# Mutating a minibinder against a LysR family regulator

The target is a LysR family transcriptional regulator from Arcobacteraceae, possibly a single domain of it.

Target sequence: MDSNLLKVFVEVANEKSISKGALNLGFAQSNVTSRIQQLEKSLGVSLFHRVPKGVILTTEGEKLYSYAVKIVKKLNLQIMKCKI

Starting binder: SPDLSKLTPQQRRDYIDNAPKIAIVMTKLWIAKRRTKAAGNDPGLVALYAELQRNFAELEDLQDRNGPQGEIERVFARIERVKAEFLALARALQ

Folding the sequences together gives this model.
């Protein structure tokens, strides 16, 4: 569960857009929004500022991003290498 | 980047299942430290967070060297112990 929430978070952060992140992940936009809200609730903070053209990371979002990018990249690479 | 193909299936499951939890844990504890700002320079909290940072770096180093599963499991267990101590101290200082 937690790895999927991080994957959603990183994709939205990279795209600076919930809708583009959702498109890239193949999820409905409402599903991505809900997963971001789950993660924010778990941490007790906001991870994104909503802006006219999408989203940008908060200070707390930046901190999570610094840890999460390395892990999600490694997990994606591992999953791809282990597929048969 | 680490060569995860050299890990056993169990080592890969442990990495996949636990590494994302560590990112969330590290962020939670950084937030908790900031929220105890009046006690944020408490030597105990500083030391415990620094120990967690060293454990995270040790995990990355073990992954880069394809380290033994037993060492990886010990690092995850240590993180959980130090996390519990950090949170208990942070609550006591509020």
């Amino acid at each position: 569960m937690d790895s999927n929430l991080l994957k959603v978070f990183v994709e939205v952060a990279n795209e600076k857009s919930i809708s583009k992140g959702a498109l890239n992940l193949g999820f409905a936009q409402s599903n991505v929004t809900s997963r971001i809200q789950q993660l924010e609730k778990s941490l007790g903070v906001s991870l994104f500022h909503r802006v006219p053209k999408g989203v940008i990371l908060t200070t707390e979002g930046e901190k999570l991003y610094s840890y999460a990018v390395k892990i999600v990249k490694k997990l994606n690479l591992q999953i791809m290498k282990c597929k048969i | 980047s680490p060569d995860l193909s050299k890990l056993t299936p169990q080592q890969r499951r442990d990495y996949i299942d636990n590494a994302p939890k560590i990112a969330i844990v590290m962020t939670k504890l950084w937030i908790a430290k900031r929220r105890t700002k009046a006690a944020g320079n408490d030597p105990g909290l500083v030391a415990l967070y620094a120990e967690l940072q060293r454990n995270f770096a040790e995990l990355e180093d073990l992954q880069d060297r394809n380290g033994p599963q037993g060492e990886i499991e010990r690092v995850f267990a240590r993180i959980e112990r130090v996390k519990a101590e950090f949170l208990a101290l942070a609550r006591a200082l509020q």

Every structure and every effect on binding described here comes from computer prediction, with nothing measured.

## 1. P20A/T27I/W30E

In the binder's first helix, P20 rests against target S3, L6, I71 and L75, T27 against L43 and L64, and W30 against E60 and K63. Assume P20A/T27I/W30E is introduced. Is binding predicted to drop?

Yes, and the variant has no reliable placement on the target. Trading a large ring for a negative charge beside target E60 may be costly, though the mutations cannot be separated. The starting design remains the baseline.

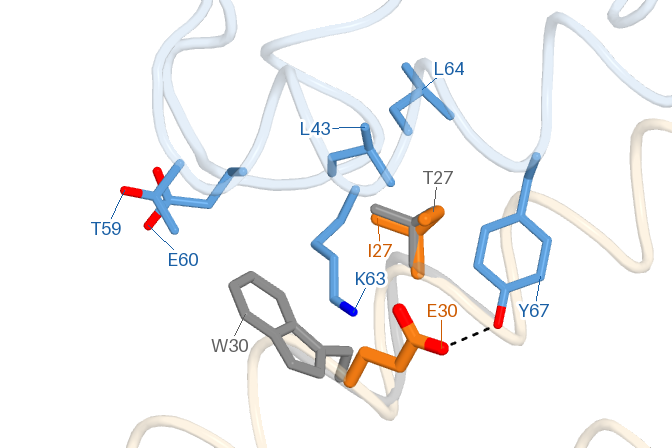
T27I and W30E near target L43, E60, K63 and L64, with old side chains gray, new ones orange and target residues blue. Here and below, any dashes link polar atoms that lie close in one sampled model; a bond that most other predictions lack is treated as absent in the text.

## 2. L4H/M26F/R35M

Binder loop residue L4 has no lasting target contact. In helix 1, M26 lies against target Y67, and R35 hydrogen-bonds to the backbone of G44. Does L4H/M26F/R35M gain or lose affinity?

It loses predicted affinity, with no dependable bound structure, and is dropped. Methionine cannot supply arginine's side-chain hydrogen bond, which is one possible cause.

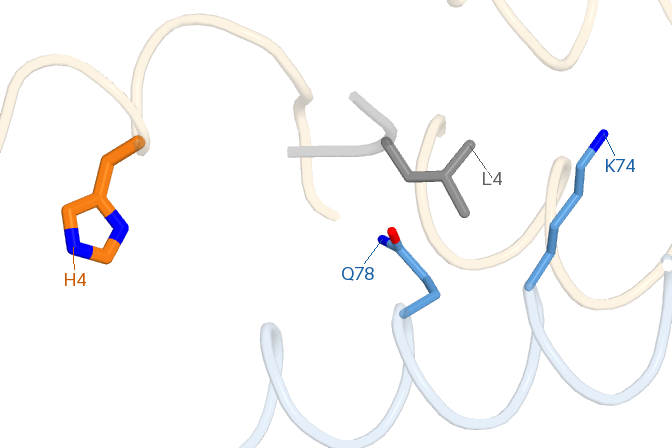
L4H near target K74 and Q78, with the variant overlaid on the earlier pose.

## 3. P2E/P20M/R34Y

Binder P2, in the opening loop, grazes target K74. P20 sits among target S3, L6, I71 and L75, while R34 in helix 1 forms a salt bridge with target E60. Does P2E/P20M/R34Y improve recognition?

No, predicted recognition worsens, and the baseline stands. The binding position is too uncertain to read contacts from, but tyrosine lacks the charge needed for the salt bridge.

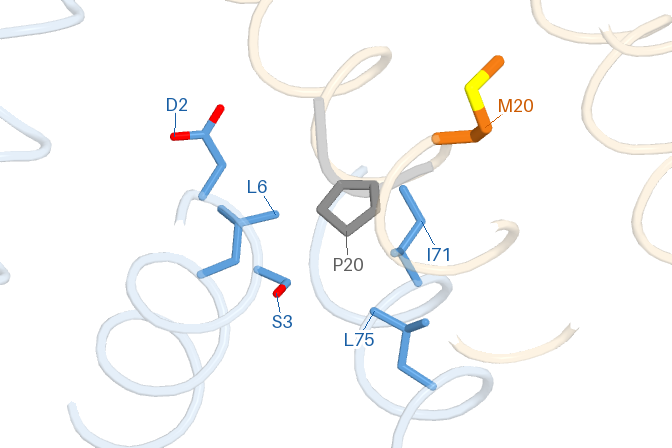
P20M, overlaid on the earlier pose, near target S3, L6, I71 and L75.

## 4. P2K/R12H/W30H

Binder P2 brushes target K74, R12 in helix 1 has no consistent partner, and W30 covers target E60 and K63. Is P2K/R12H/W30H harmful or helpful?

Harmful, according to the prediction, which finds no convincing way to dock it. Histidine offers less surface than tryptophan and may cover this patch poorly, although the other mutations could contribute. None is kept.

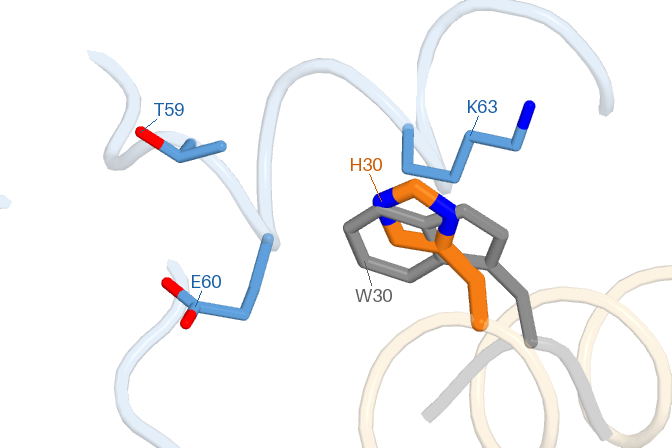
W30H beside target T59, E60 and K63.

## 5. R34F

Binder R34 pairs its positive charge with target E60. Could you tell me whether R34F alone loses or gains affinity relative to the baseline?

It loses predicted affinity, has no trustworthy pose and is discarded. This single mutation suggests that the starting design relies on the salt bridge, for which an uncharged ring is no substitute.

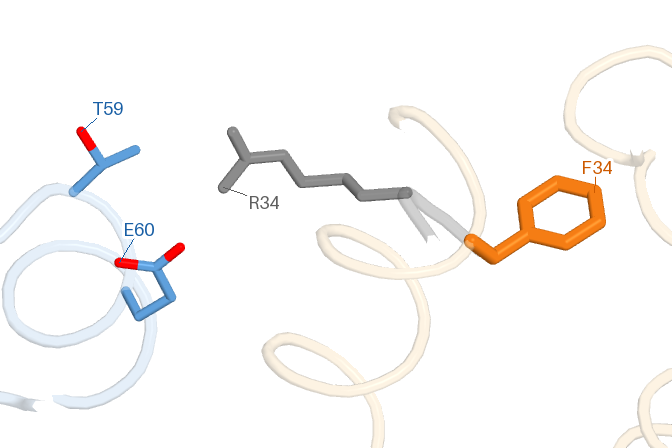
R34F near target T59 and E60, superimposed on the earlier pose.

## 6. P2E/Y15F/R34Y

Binder P2 skims target K74, Y15 in helix 1 leans on K74 and L75, and R34 pairs with target E60. Is the interaction likely to be reinforced by P2E/Y15F/R34Y?

No, it is predicted to weaken, again without a well-defined complex. An aromatic residue at 34 could account for this, as with R34F, so little can be inferred about removing the Y15 hydroxyl. The baseline is unchanged.

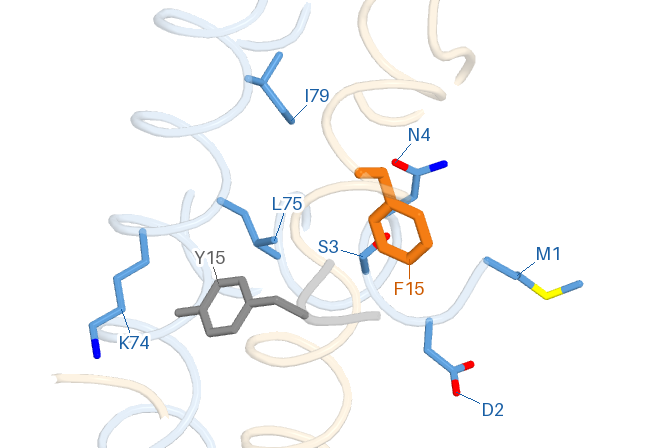
Y15F, superimposed on the earlier pose, near target K74, L75, I79 and residues M1 to N4.

## 7. A23Q/R35Q

Binder A23 in helix 1 sits against target Y67, and R35 donates a hydrogen bond to the G44 backbone. Suppose A23Q/R35Q is introduced. Is binding predicted to drop?

Yes, and no reliable pose emerges, so the variant is set aside. Glutamine may be too bulky for the space at 23, or too short to replace arginine at 35.

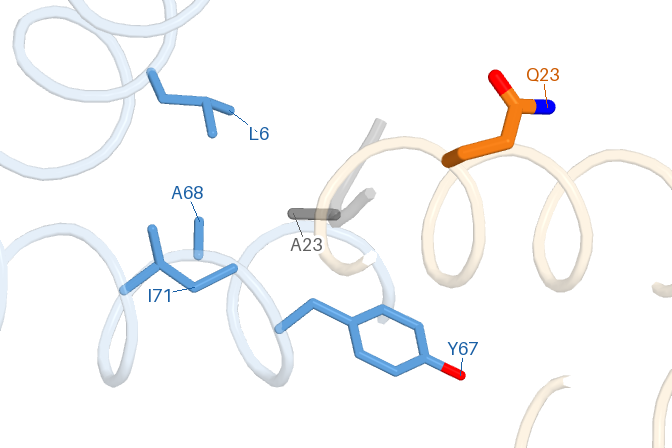
A23Q near target L6, Y67, A68 and I71, overlaid on the earlier pose.

## 8. P20L/E60N

Binder P20 touches target S3, L6, I71 and L75. The binder's own E60, in helix 2, only brushes target K70 and K74. Does P20L/E60N gain or lose affinity?

It gains predicted affinity and becomes the baseline. The binder shifts, leaving L20 against target L6 and N60 without a regular partner. Binder W30 picks up target T59, while binder Y15, I24 and R35 lose their contacts with L75, L39 and G44, respectively.

Leucine may suit the hydrophobic surface at L6 and favors a helix more than proline does. However, alanine and methionine at 20 appeared in weaker combinations, so removing proline guarantees nothing, and E60N may share the credit.

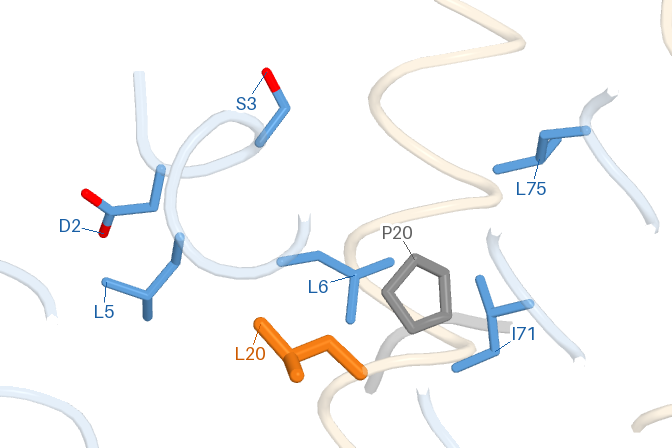
P20L among target S3, L5, L6, I71 and L75.

## 9. E80D

Binder E80, in helix 3, makes no persistent contact with the target. Does E80D improve recognition?

No, predicted recognition is about the same, and the mutation is not kept. D80 also stays clear of the target, so shortening the side chain while keeping its charge probably matters little in this pose.

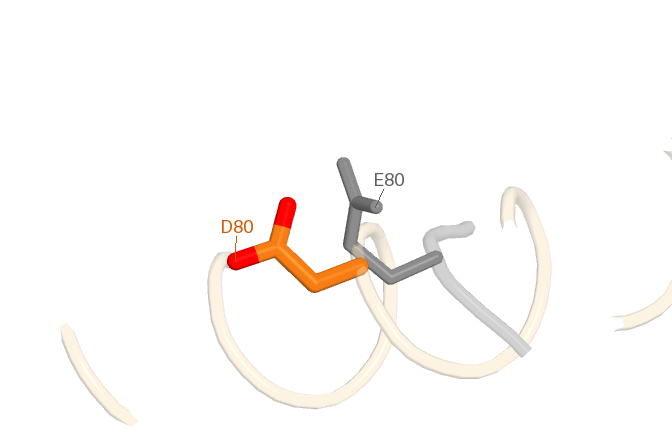
E80D, with no target residue near enough to be drawn.

## 10. A19I/K28L/I31K

Along binder helix 1, A19 touches target I71, K28 lies on L43 and hydrogen-bonds to the S42 backbone, and I31 contacts V45 and E60. Is A19I/K28L/I31K harmful or helpful?

Harmful, the prediction says, and the baseline stays. I19 still meets I71, but L28 loses the hydrogen bond and hardly reaches L43. K31 keeps the V45 contact and forms a salt bridge with target E60, while binder R34 loses its own. The new bridge may therefore just replace the old one, at the cost of putting a charge beside hydrophobic V45.

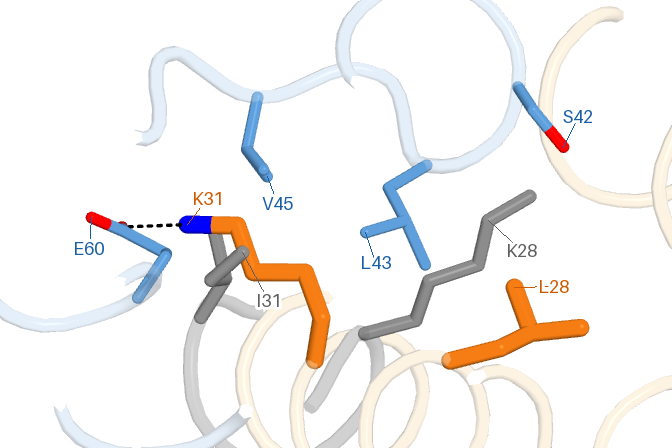
I31K and K28L near target S42, L43, V45 and E60.

## 11. M26L/K28M/E80D

Binder M26 rests on target Y67, K28 engages L43 and the S42 backbone, and E80 remains away from the target. Would M26L/K28M/E80D lose or gain affinity relative to the baseline?

It gains a great deal of predicted affinity and is the new baseline. L26 stays on Y67, M28 only grazes L43, and D80 just reaches target M1. The pose shifts, bringing binder S5 onto target C82, Y15 back onto L75, and D17 into a hydrogen bond with S3. Binder A19 leaves I71, T27 leaves L43, and R34 gives up its salt bridge.

The mutated residues' own contacts hardly explain the gain, which may come from the overall reseating. E80D was neutral alone, pointing toward positions 26 and 28 or the combination. The R34 bridge appears dispensable in this arrangement.

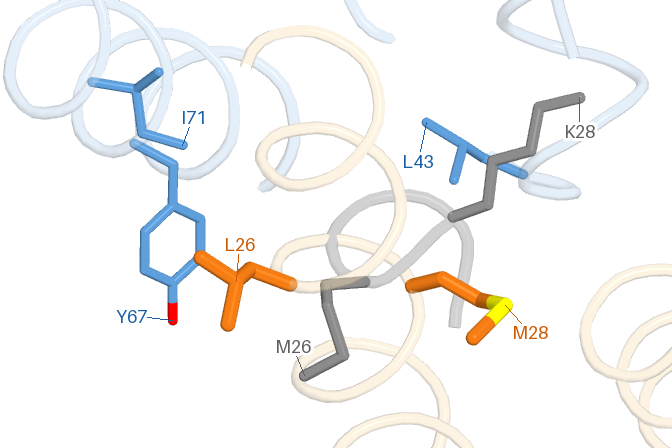
M26L and K28M near target L43, Y67 and I71, with the old binder overlaid on the new pose.

## 12. S1T/W30E/L87D

Binder S1 lightly touches target K74 and Q78, W30 spreads across T59, E60 and K63, and L87 in helix 3 skims S42, L43 and G44. Is S1T/W30E/L87D likely to reinforce the interaction?

No, it is predicted to weaken it greatly, and the variant is dropped. T1 grazes Q78 and D87 has no stable contact. E30 keeps K63 and hydrogen-bonds to Y67, but abandons target T59 and E60. Although the binder's R34 salt bridge returns, I22 leaves target I71 and binder K83 loses a hydrogen bond to S42. Replacing large nonpolar side chains with acids probably costs more than the new polar contacts repay.

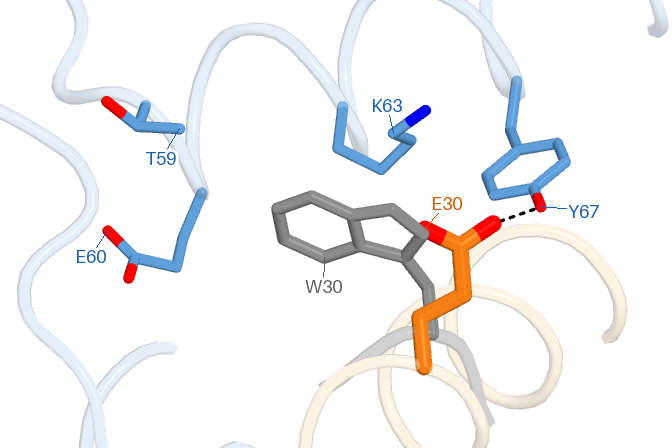
W30E near target T59, E60, K63 and Y67.

## 13. A19I/L26H

Binder A19 now lies against target L75, and L26 against Y67. Assume A19I/L26H is introduced. Is binding predicted to drop?

Yes, sharply, so the baseline holds. I19 contacts both I71 and L75, and H26 stays on Y67, but binder Y15 and I22 lose their hold on L75 and I71. The larger residue at 19 may displace its neighbors, and polar histidine may suit Y67 less well than leucine. Both variants carrying A19I fare worse, though neither isolates it.

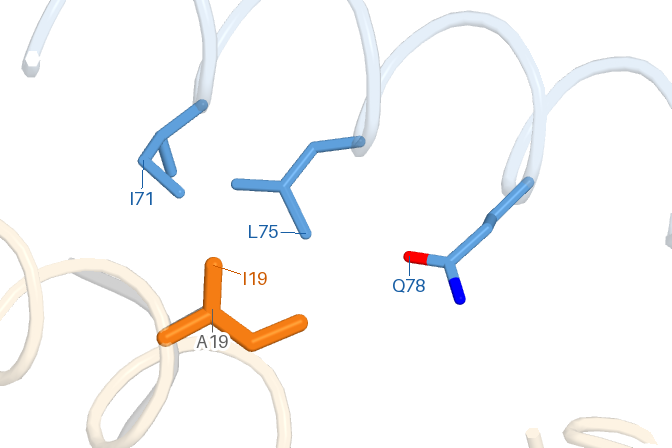
A19I near target I71, L75 and Q78.

## 14. I16D

Binder I16, in helix 1, sits against target L75. Does I16D gain or lose affinity?

Neither, as predicted affinity is about level, and I16 is retained. D16 touches L75 and L77, and binder R12 gains a hydrogen bond to the L75 backbone. The site may be exposed enough to tolerate a charge, or the new bond may offset weaker hydrophobic packing.

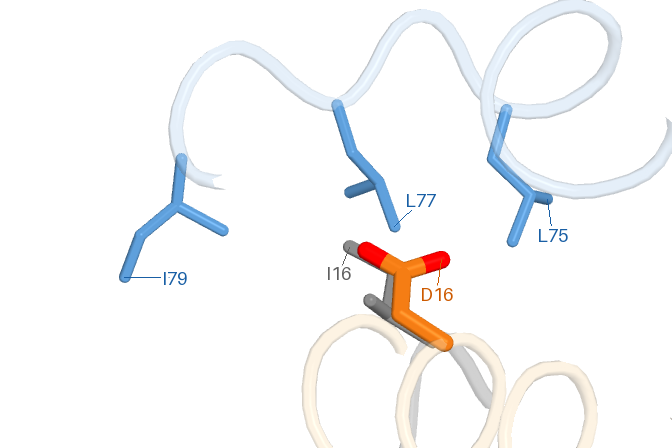
I16D beside target L75, L77 and I79.

## 15. K83Y

Binder K83, in helix 3, hydrogen-bonds to the side chain and backbone of target S42. Does K83Y improve recognition?

Yes, predicted recognition improves, and this variant becomes the baseline. Y83 lies against target L43 and hydrogen-bonds to its backbone. Binder M28 also settles against M1 and L43, and A23 reaches A68. Here a single mutation earns the credit, probably because tyrosine offers both a ring to cover the leucine and a hydroxyl to bond with the backbone.

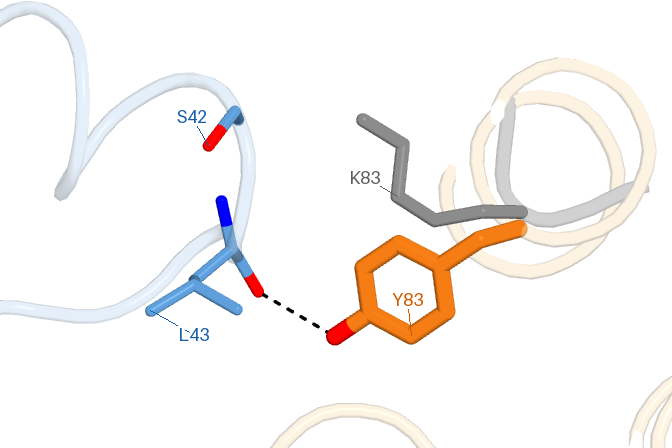
K83Y next to target S42 and L43.

## 16. Y15I/D17L/Y83F

Binder Y15 rests on target L75 and hydrogen-bonds to Q78. D17, also in helix 1, bonds to S3, and Y83 both covers L43 and bonds to its backbone. Is Y15I/D17L/Y83F harmful or helpful?

Very harmful, by prediction, and it is discarded. The pose moves, with I15 scarcely reaching L75, L17 lying against target M1, D2 and S3, and F83 switching to M1. None of the new side chains can hydrogen-bond. The lost bonds may have held the binder in register, though their separate contributions are unknown.

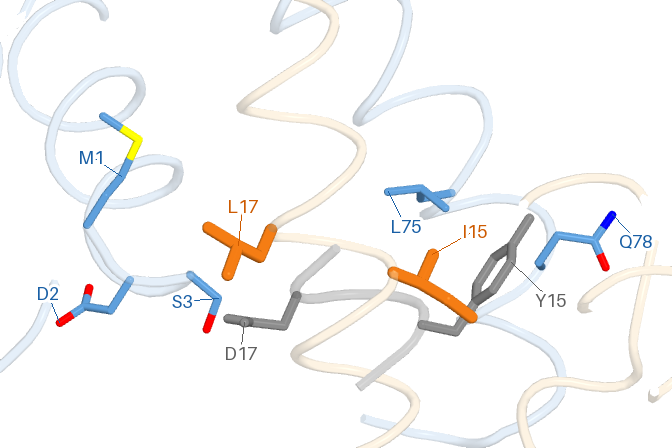
D17L and Y15I near target M1, D2, S3, L75 and Q78.

## 17. A23L/L26A/W30F

Binder A23 fits against target Y67 and A68, L26 against Y67, and W30 against T59, E60 and K63. Would A23L/L26A/W30F lose or gain affinity relative to the baseline?

It loses predicted affinity and is not kept. A26 and F30 retain the same partners with smaller side chains, while L23 additionally reaches target L6 and I71. Farther along, binder Y15 loses L75 and Q78, and A19 loses L75. Extra bulk at 23 may pry that end of the helix away, although reduced coverage at 26 and 30 could also matter.

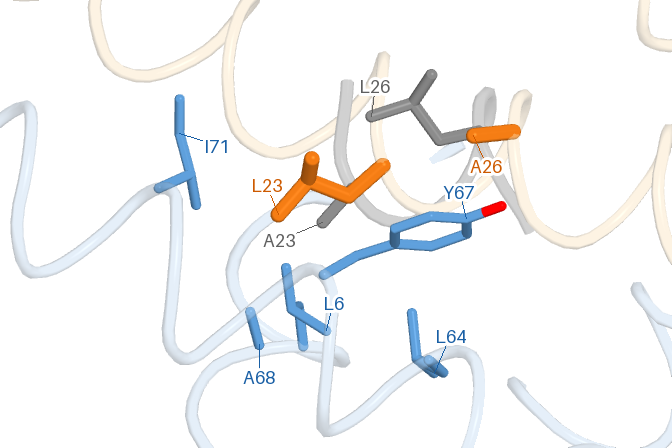
A23L and L26A near target L6, L64, Y67, A68 and I71.

## 18. P2V

Binder P2, in the opening loop, makes only glancing contact with target Q78. Is P2V likely to reinforce the interaction?

No, it is predicted to stay much as it is, and the baseline is retained. V2 touches Q78 just as lightly, suggesting that this peripheral position contributes little.

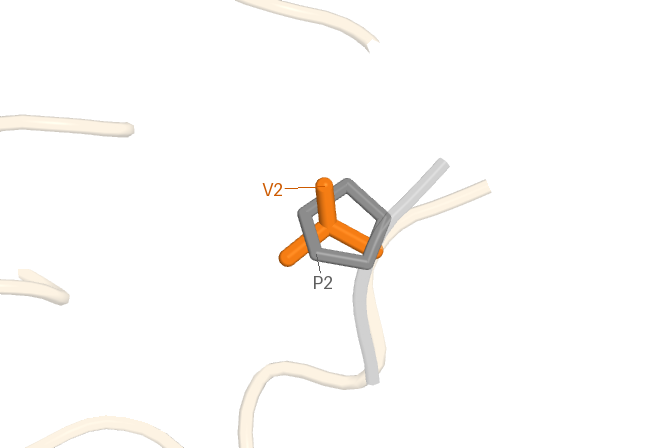
P2V, with no target residue close enough to appear.

## What does this target want from a binder?

The best design is variant 15, carrying P20L/M26L/K28M/E60N/E80D/K83Y. Its interface is confidently modelled, and its predicted binding is far better than that of the starting design.

Final binder: SPDLSKLTPQQRRDYIDNALKIAIVLTMLWIAKRRTKAAGNDPGLVALYAELQRNFAELNDLQDRNGPQGEIERVFARIDRVYAEFLALARALQ

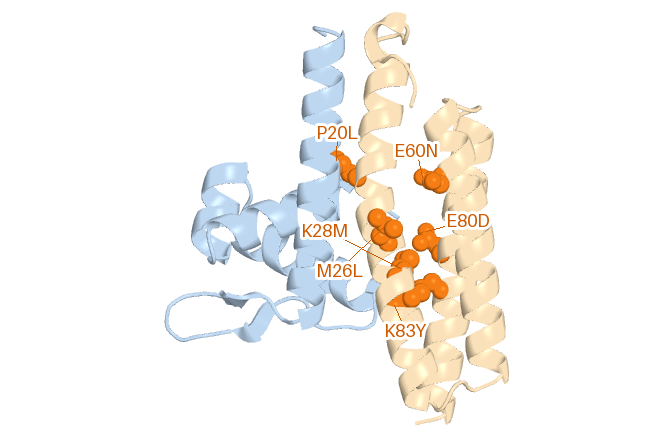
The final complex, with the target pale blue, the binder pale orange and side chains that differ from the start as orange spheres.

The predictions favor a largely hydrophobic face on binder helix 1. Leucine at 20 meets target S3, L6 and K7, leucine at 26 meets Y67, methionine at 28 meets M1 and L43, and isoleucine at 31 meets L43 and V45. Tryptophan at 30 covers target T59, E60 and K63, and every variant replacing it fares worse. Small alanines at 19 and 23 appear to let the helix sit close to L75, Y67 and A68. These preferences all come from combined mutations and remain tentative.

Hydrogen bonds surround that face, linking binder Y15 to target Q78, D17 to S3, R35 to the G44 backbone and D80 to the M1 backbone. The best-supported single gain is tyrosine at binder position 83, which combines packing and hydrogen bonding at target L43.

The predictions argue against enlarging 19 or 23, putting an acid at 30, or stripping the hydrogen-bonding groups from 15, 17 and 83 together. Arginine at 34 matters in the starting pose, though its salt bridge is absent from the final one, while positions 2 and 16 tolerate the single changes tried. Overall, the predictions favor side chains that let the whole helix sit well, since a residue can gain contacts while its neighbors lose theirs.